Biochemist: What surface does this minibinder cover on its target, a bacterial response regulator?

The target: MNVRVLVVEDERDLADLITEALKKEMFTVDVCYDGEEGMYMALNEPFDVVILDIMLPVHDGWEILKSMRESGVNTPVLMLTALSDVEYRVKGLNMGADDYLPKPFDLRELIARVRALIRRKSESKSTKLVCGDLILDTATKKAYRGSKEIDLTKKEYQILEYLVMNKNRVVTKEELQEHLWSFDDEVFSDVLRSHIKNLRKKVDKGFKKKIIHTVRGIGYVARDE

The starting binder: SEADEIRRQIEELERRTEAVDASPRVKTHALNLLVFARHYLSEGDYAKSRELVAMVRAILAAQ

Co-folded model of the target and the binder:
Amino acid sequence: MNVRVLVVEDERDLADLITEALKKEMFTVDVCYDGEEGMYMALNEPFDVVILDIMLPVHDGWEILKSMRESGVNTPVLMLTALSDVEYRVKGLNMGADDYLPKPFDLRELIARVRALIRRKSESKSTKLVCGDLILDTATKKAYRGSKEIDLTKKEYQILEYLVMNKNRVVTKEELQEHLWSFDDEVFSDVLRSHIKNLRKKVDKGFKKKIIHTVRGIGYVARDE
Amino acid sequence: SEADEIRRQIEELERRTEAVDASPRVKTHALNLLVFARHYLSEGDYAKSRELVAMVRAILAAQ
């Protein structure tokens, strides 16, 4: 999984040292040296974590955080502050910051906090997948249609999970094979059709709105339309 | 030793940073660079540690 981190810090030597340390940890890193560039990038690019200094020229870190949350951007934010005052920590948490780190800080502590934010985002994001009234609990590997639990085999769950992760996009038979089975196209085609038949029976039978659709000659799609 | 020499320079600069007539922002920045210098010293990267020591000296000299 490719992790993208945005660093917004106006002290260039510090920003570059943070960036270098994160790149050593195999993150993809973009750096901004002022609040204007930082705000633009945070609002318009899909980052996995934003490291955000409070004291920035043009737009300070509070303004950027506020704009992110008001725009529905829920990317985890690690705030950097020159002050370790409890008041700033409470303010940051009340404004939607996910963690913060007072200066001076150790590089190892910064890296550890970034990894913790990535883990929390993964756990939260992996909890439930939704397609219409179909809900997949990715932690328990259980599926529900409305309030009714659906009893799926392991392979049926894996197929359904992948379709729902890509809902409203046609997933080809080949794409399903690449993600879920070893190479055996002829056996795979027959097995896949059988699994889809069983999935439809379990997910859609008895419901007016159908979720699983076949696109003839191409693949399958989970629709919440 | 080389490590001992760098450590003494870091300790000197920590004291100078606390004593300098400079803004809290400048002091905090310099102290953070010295924490990084200690980090690289502990990893045996003396070149990187010395680079950071030199950066702090330049910051303090500008005050």
């Amino acid at each position: 999984m490719n992790v993208r981190v945005l660093v917004v810090e106006d002290e260039r030597d510090l920003a570059d040292l943070i960036t270098e340390a994160l790149k050593k940890e195999m993150f993809t890193v973009d750096v901004c040296y002022d609040g204007e560039e930082g705000m633009y990038m945070a609002l318009n690019e899909p980052f996995d974590v934003v490291i955000l200094d409070i004291m920035l020229p043009v737009h300070d870190g509070w303004e950027i955080l506020k704009s992110m949350r008001e725009s529905g951007v829920n990317t985890p934010v690690l705030m950097l502050t020159a002050l370790s005052d409890v008041e700033y920590r409470v303010k940051g948490l009340n404004m939607g910051a996910d963690d913060y780190l007072p200066k001076p800080f150790d590089l190892r502590e910064l890296i550890a906090r970034v990894r913790a934010l990535i883990r929390r985002k993964s756990e939260s994001k992996s909890t439930k997948l939704v397609c219409g009234d179909l809900i997949l609990d990715t932690a328990t590997k259980k599926a529900y249609r409305g309030s009714k639990e659906i009893d799926l085999t392991k392979k049926e769950y894996q197929i359904l999970e992948y379709l729902v992760m890509n809902k409203n996009r046609v997933v080809t038979k080949e794409e399903l094979q690449e993600h879920l089975w070893s190479f055996d196209d002829e056996v795979f085609s027959d097995v896949l059709r059988s699994h889809i038949k069983n999935l439809r029976k379990k997910v859609d039978k008895g419901f007016k709105k159908k979720i699983i659709h076949t696109v003839r000659g191409i693949g399958y799609v989970a629709r919440d339309e | 030793s080389e490590a001992d020499e760098i450590r003494r320079q870091i300790e000197e600069l920590e004291r100078r940073t606390e004593a300098v007539d400079a803004s809290p922002r400048v002091k905090t920045h310099a102290l953070n660079l010295l924490v990084f210098a200690r980090h690289y010293l502990s990893e045996g990267d003396y070149a990187k540690s010395r680079e950071l020591v030199a950066m702090v000296r330049a910051i303090l000299a500008a005050q």

Structural biologist: Mainly through its second helix, it covers a hydrophobic patch around the target's L14, L17, P104, F105 and L107, bordered by acidic D10, E11, D13 and E20. All structures and binding effects here are computed, not measured. Replacements are always in the binder, and the parent is the best design so far.

Biochemist: Take R25→L + V35→L. R25 forms salt bridges with the target's D10 and E11 and hydrogen-bonds to its M55 backbone; V35 rests against its D106. Would this be expected to raise or lower binding?

Structural biologist: Lower it sharply, most likely. The mutant has no reliable pose. Leucine cannot pair with acids, a plausible cause, though position 35 changes too.

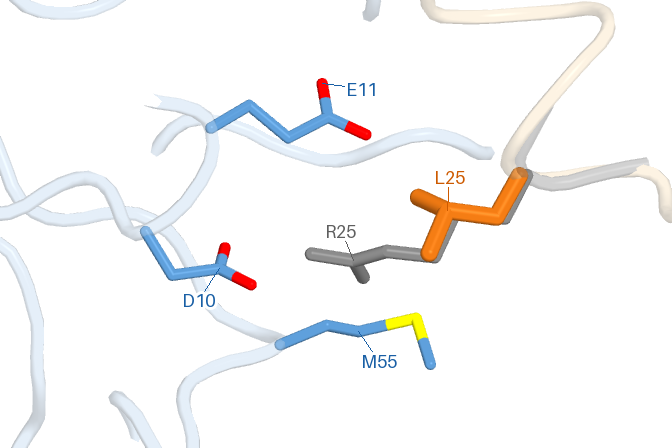
R25→L overlaid on the parent's pose near D10, E11 and M55, with the old side chain gray, the new one orange and target residues blue. The close-ups each come from a single predicted structure, whose polar contacts are dashed; the text goes by what most predictions agree on, which may be fewer bonds.

Biochemist: How does R25→V alone, at that same acidic site, affect the predicted favourability of binding?

Structural biologist: It goes far down, again without a dependable pose. That isolates position 25: the target's acids probably need a positive partner, and valine offers neither charge nor reach.

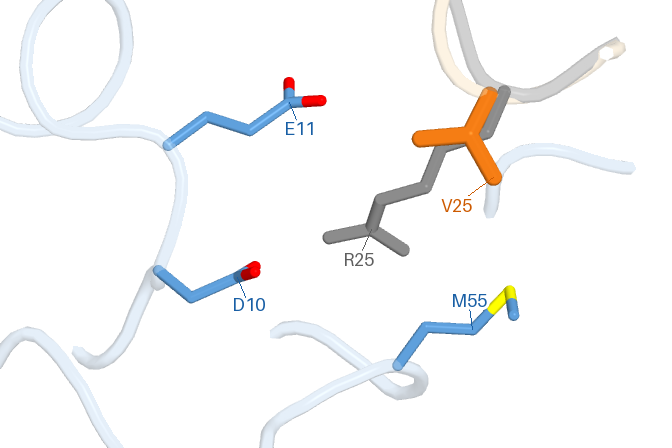
R25→V overlaid on the parent's pose, near the target's D10, E11 and M55.

Biochemist: Next, L31→Y + N32→L + I59→N. L31 contacts the target's P104, N32 meets P104 and F105 and hydrogen-bonds to the F105 backbone, and I59 grazes D13. Briefly, the prediction for binding?

Structural biologist: Severely impaired, with no settled placement. Leucine's side chain cannot make that hydrogen bond, and tyrosine may crowd P104, but the effects cannot be separated.

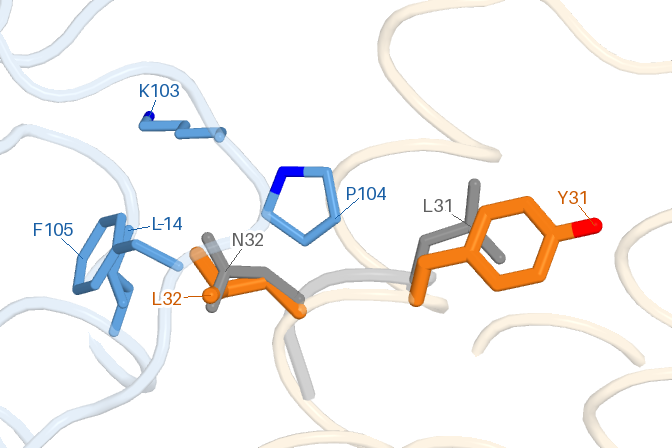
N32→L and L31→Y beside the target's L14, K103, P104 and F105.

Biochemist: R25→K + N32→Q alters the partners of the target's acidic pair and its F105 backbone. Is binding predicted to rise or fall?

Structural biologist: Rise, most likely, and this becomes the parent. K25 keeps the D10 salt bridge, though not arginine's other contacts. Q32 retains asparagine's contacts and also reaches the target's L14. V35 now meets P104 and H39 gains L107, while L31 loosens from P104. The longer amide may fit better, but neither replacement can take sole credit.

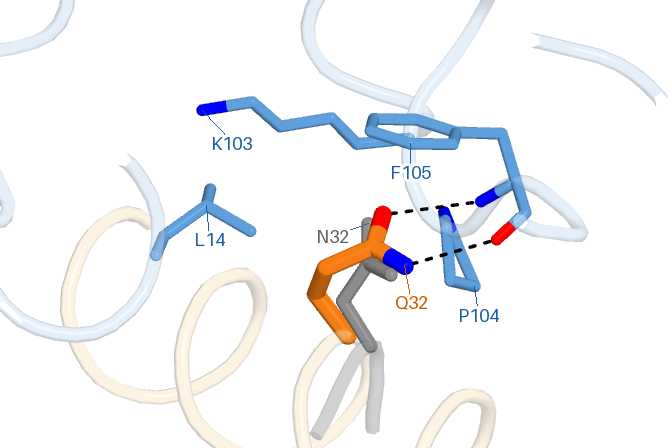
N32→Q beside the target's L14, K103, P104 and F105.

Biochemist: V53, in the third helix, has no lasting target contact. What does V53→I do to computed binding?

Structural biologist: It is essentially unaffected, so the parent stays. Isoleucine makes no lasting contact either, and the extra methylene seems tolerated.

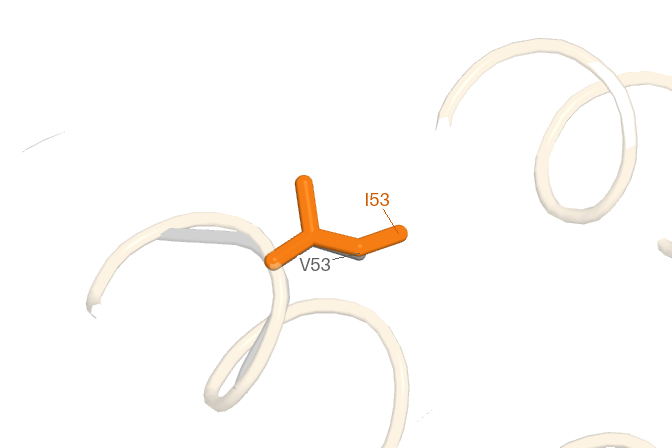
V53→I, with no target residue close enough to draw.

Biochemist: H39 lies against the target's L107 and R108. In short, H39→L and binding?

Structural biologist: Predicted to be greatly impaired. Leucine touches the same residues, so the contacts don't explain it. Histidine's flat, polar ring may suit the space beside R108 better.

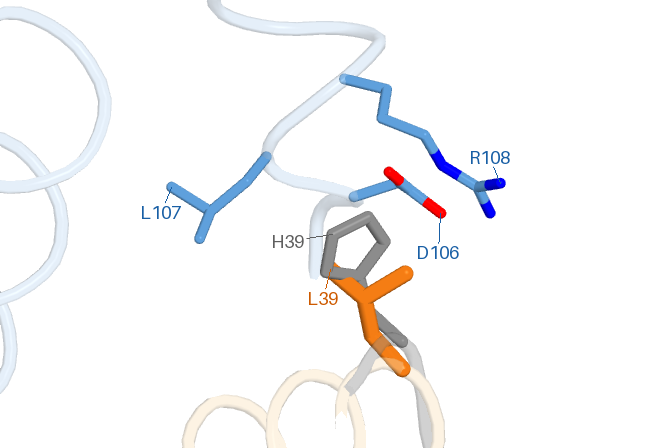
H39→L beside the target's D106, L107 and R108.

Biochemist: Consider Q32→M + F36→E + M55→R. Q32 holds the target's F105 backbone, F36 nestles among L14, L17, F105 and L107, and the binder's own M55 brushes D13. Is binding expected to go up or down?

Structural biologist: Far down, with no trustworthy pose. Burying glutamate among hydrophobic residues should be costly, and methionine gives up the amide's hydrogen bond. Either could contribute, as could the arginine.

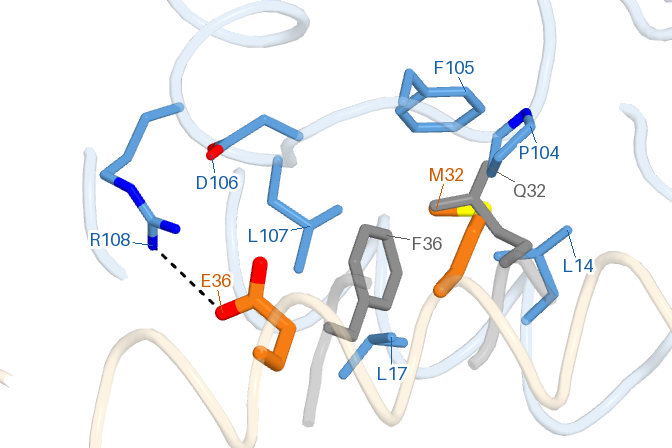
F36→E and Q32→M near the target's L14, L17, F105 and L107.

Biochemist: Now K25→R + L31→V + K48→E. K25 pairs with the target's D10, L31 skims P104, and K48 pairs with E20. How does predicted favourability respond?

Structural biologist: It drops steeply, and the pose becomes uncertain. Arginine is compatible with the starting design, so I suspect the others more: E48 could repel the target's E20, and valine tends to weaken a helix.

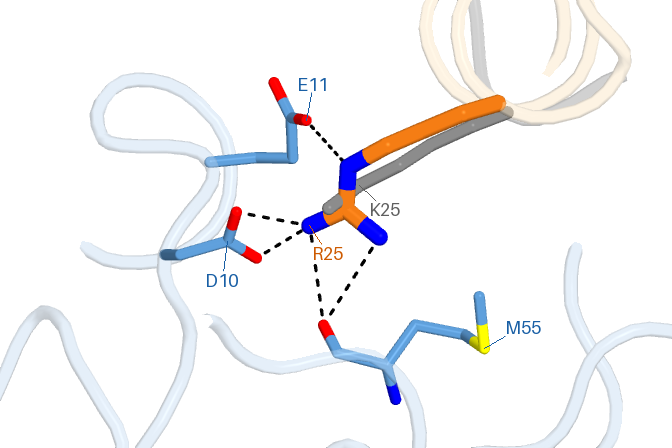
K25→R beside the target's D10, E11 and M55.

Biochemist: F36→Y + L52→Y changes the ring in the hydrophobic patch and a leucine touching the target's L17. The forecast for binding?

Structural biologist: Much worse, with no convincing pose. A hydroxyl at 36 may be buried without a partner, and the larger residue at 52 may not fit.

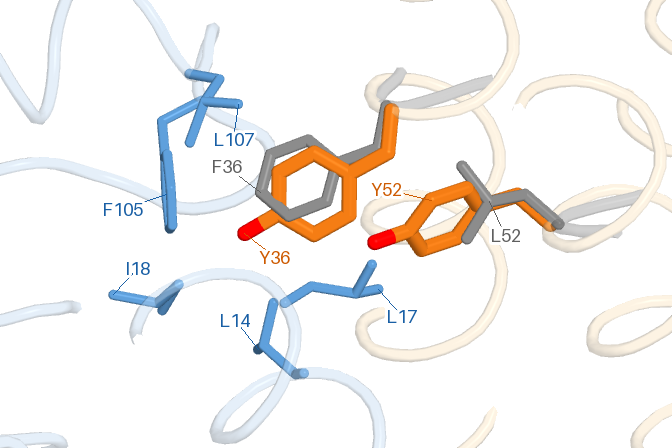
F36→Y and L52→Y overlaid on the parent's pose, near the target's L14, L17, I18, F105 and L107.

Biochemist: H29→F + F36→Y + L52→T changes those positions plus H29, which touches the target's E11 and hydrogen-bonds to D13. Would that be expected to raise or lower binding?

Structural biologist: Lower it greatly, by the prediction; no pose is well supported. Phenylalanine cannot hydrogen-bond to D13. Tyrosine at 36 is a recurring suspect, but both mutants carrying it also lose L52.

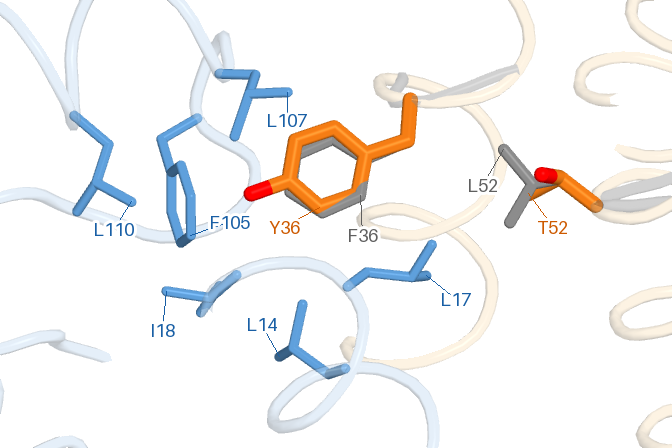
F36→Y and L52→T overlaid on the parent's pose, near the target's L14, L17, F105 and L107.

Biochemist: In K25→R + L33→Y + V35→D, the old residues meet the target's D10, D13 and P104, respectively. What happens to modelled favourability?

Structural biologist: It falls a long way, leaving no clear pose. Aspartate would put charge against P104, near the target's acidic D106, and tyrosine may be too bulky at 33. Both explanations are inferences.

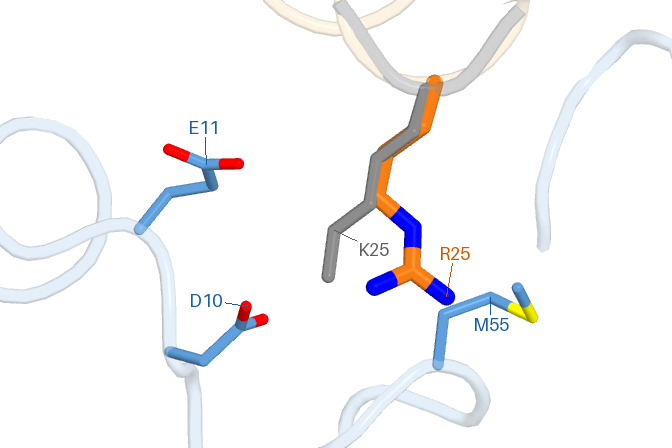
K25→R overlaid on the parent's pose, near the target's D10, E11 and M55.

Biochemist: L31 only skims the target's P104, while Q32 contacts L14, P104 and F105. Briefly, L31→K + Q32→N and binding?

Structural biologist: Strongly impaired in the prediction, with the placement unresolved. The shorter amide probably loses L14. Since the starting design docks with asparagine, though, lysine beside the nonpolar P104 may matter too.

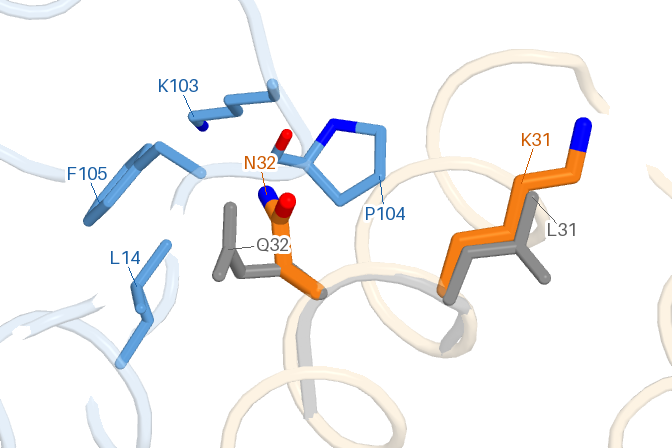
Q32→N and L31→K overlaid on the parent's pose, near the target's L14, K103, P104 and F105.

Biochemist: E12, in the binder's first helix, makes no persistent target contact. Would E12→D be expected to raise or lower binding?

Structural biologist: Raise it, most likely, and the mutant becomes the parent. D12 makes no persistent contact either, so the interface offers no explanation.

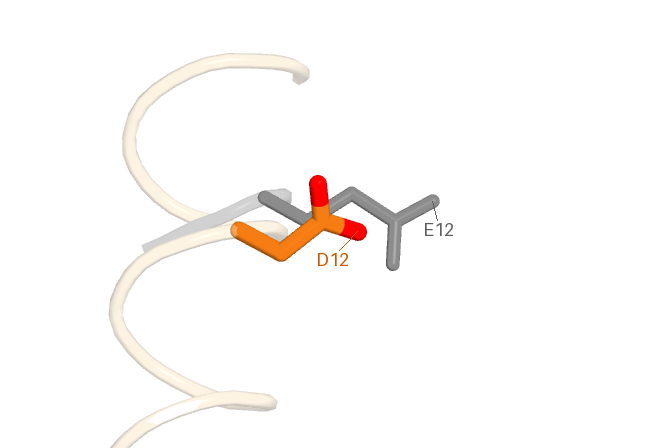
E12→D, with no target residue close enough to draw.

Biochemist: Then Q32→N + F36→L + I59→L. Q32 bonds to the target's F105 backbone, F36 now touches I18 as well as its earlier partners, and I59 grazes D13. How is computed favourability affected?

Structural biologist: It goes far down, without a credible pose. Shrinking both 32 and 36 probably leaves the patch underfilled, although no single replacement is isolated.

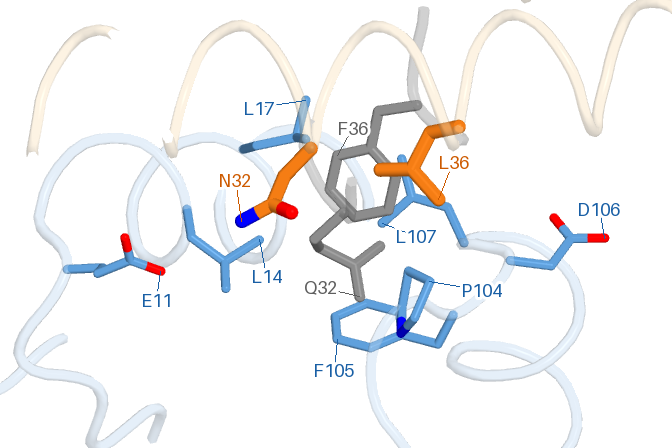
F36→L and Q32→N near the target's L14, L17, P104, F105 and L107.

Biochemist: What about E18→L + V35→A + Y40→F? The binder's E18 has no regular target contact, V35 rests against P104, and Y40 against L107. The prediction for binding?

Structural biologist: Improved, making this the parent. F40 touches the target's L17 as well as L107, A35 just brushes P104 and F105, and L18 has no regular contact. The binder's T28 gains A82, and H29 and L33 gain L14, while the K48 salt bridge to E20 disappears. Losing a hydroxyl and trimming 35 may let the helix settle closer, but the gain belongs to the combination.

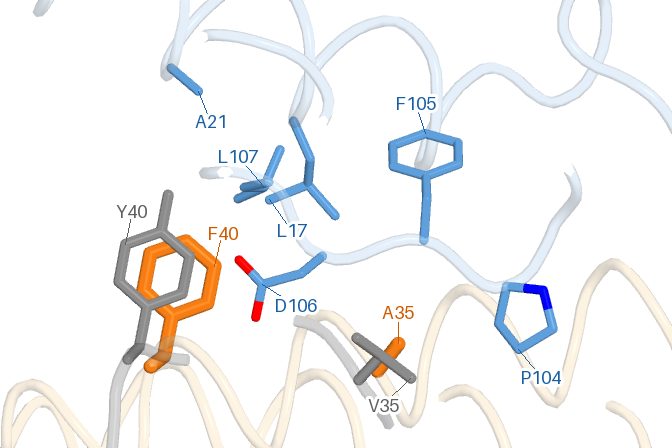
Y40→F and V35→A near the target's L17, P104, F105 and L107.

Biochemist: P24, at the start of the second helix, has no stable target contact. Is P24→Q predicted to raise or lower binding?

Structural biologist: Neither; it is expected to leave binding about unchanged, so the parent stays. H29 gains some packing against the target's D13, but Q24 itself makes no stable contact, which may be why it matters little.

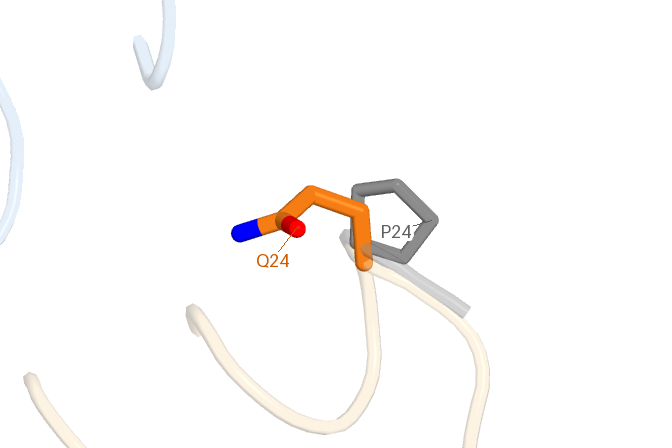
P24→Q, with no target residue close enough to draw.

Biochemist: Which design comes out best overall?

Structural biologist: The one carrying E12→D + E18→L + R25→K + N32→Q + V35→A + Y40→F. It is predicted to bind far better than the start, with a confidently modelled interface.

Its sequence: SEADEIRRQIEDLERRTLAVDASPKVKTHALQLLAFARHFLSEGDYAKSRELVAMVRAILAAQ

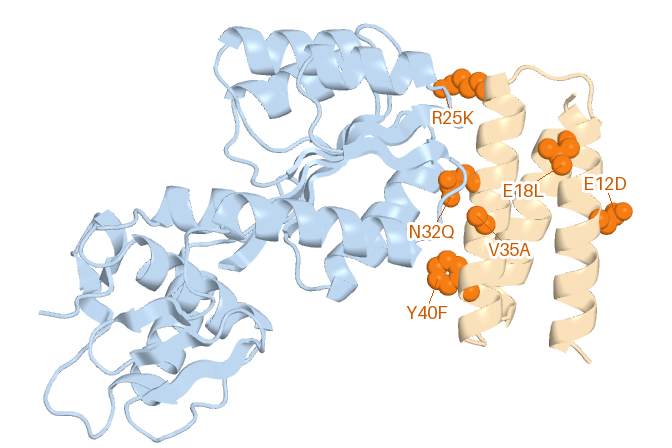
The final complex, with the target pale blue, the binder pale orange and side chains that differ from the start as orange spheres.

Biochemist: So what does this target want from a binder?

Structural biologist: The predictions favor a helix with a hydrophobic centre and polar anchors. Position 25 wants a positive charge: in the final model, lysine pairs with the target's D10 and E11 and bonds to its M55 backbone. Histidine at 29 hydrogen-bonds to D13, and glutamine at 32 bonds to the F105 backbone while reaching L14. Phenylalanines at 36 and 40 cover the patch around L17 and L107, with histidine at 39 beside R108. T28, L31 and L33 add supporting contacts, and a small residue fits at 35.

The clearest things to avoid are valine at 25 and leucine at 39, each predicted to be very harmful alone. Evidence from combined replacements also argues against charge at 31 or 35, a polar or smaller side chain at 36, and losing the amide at 32.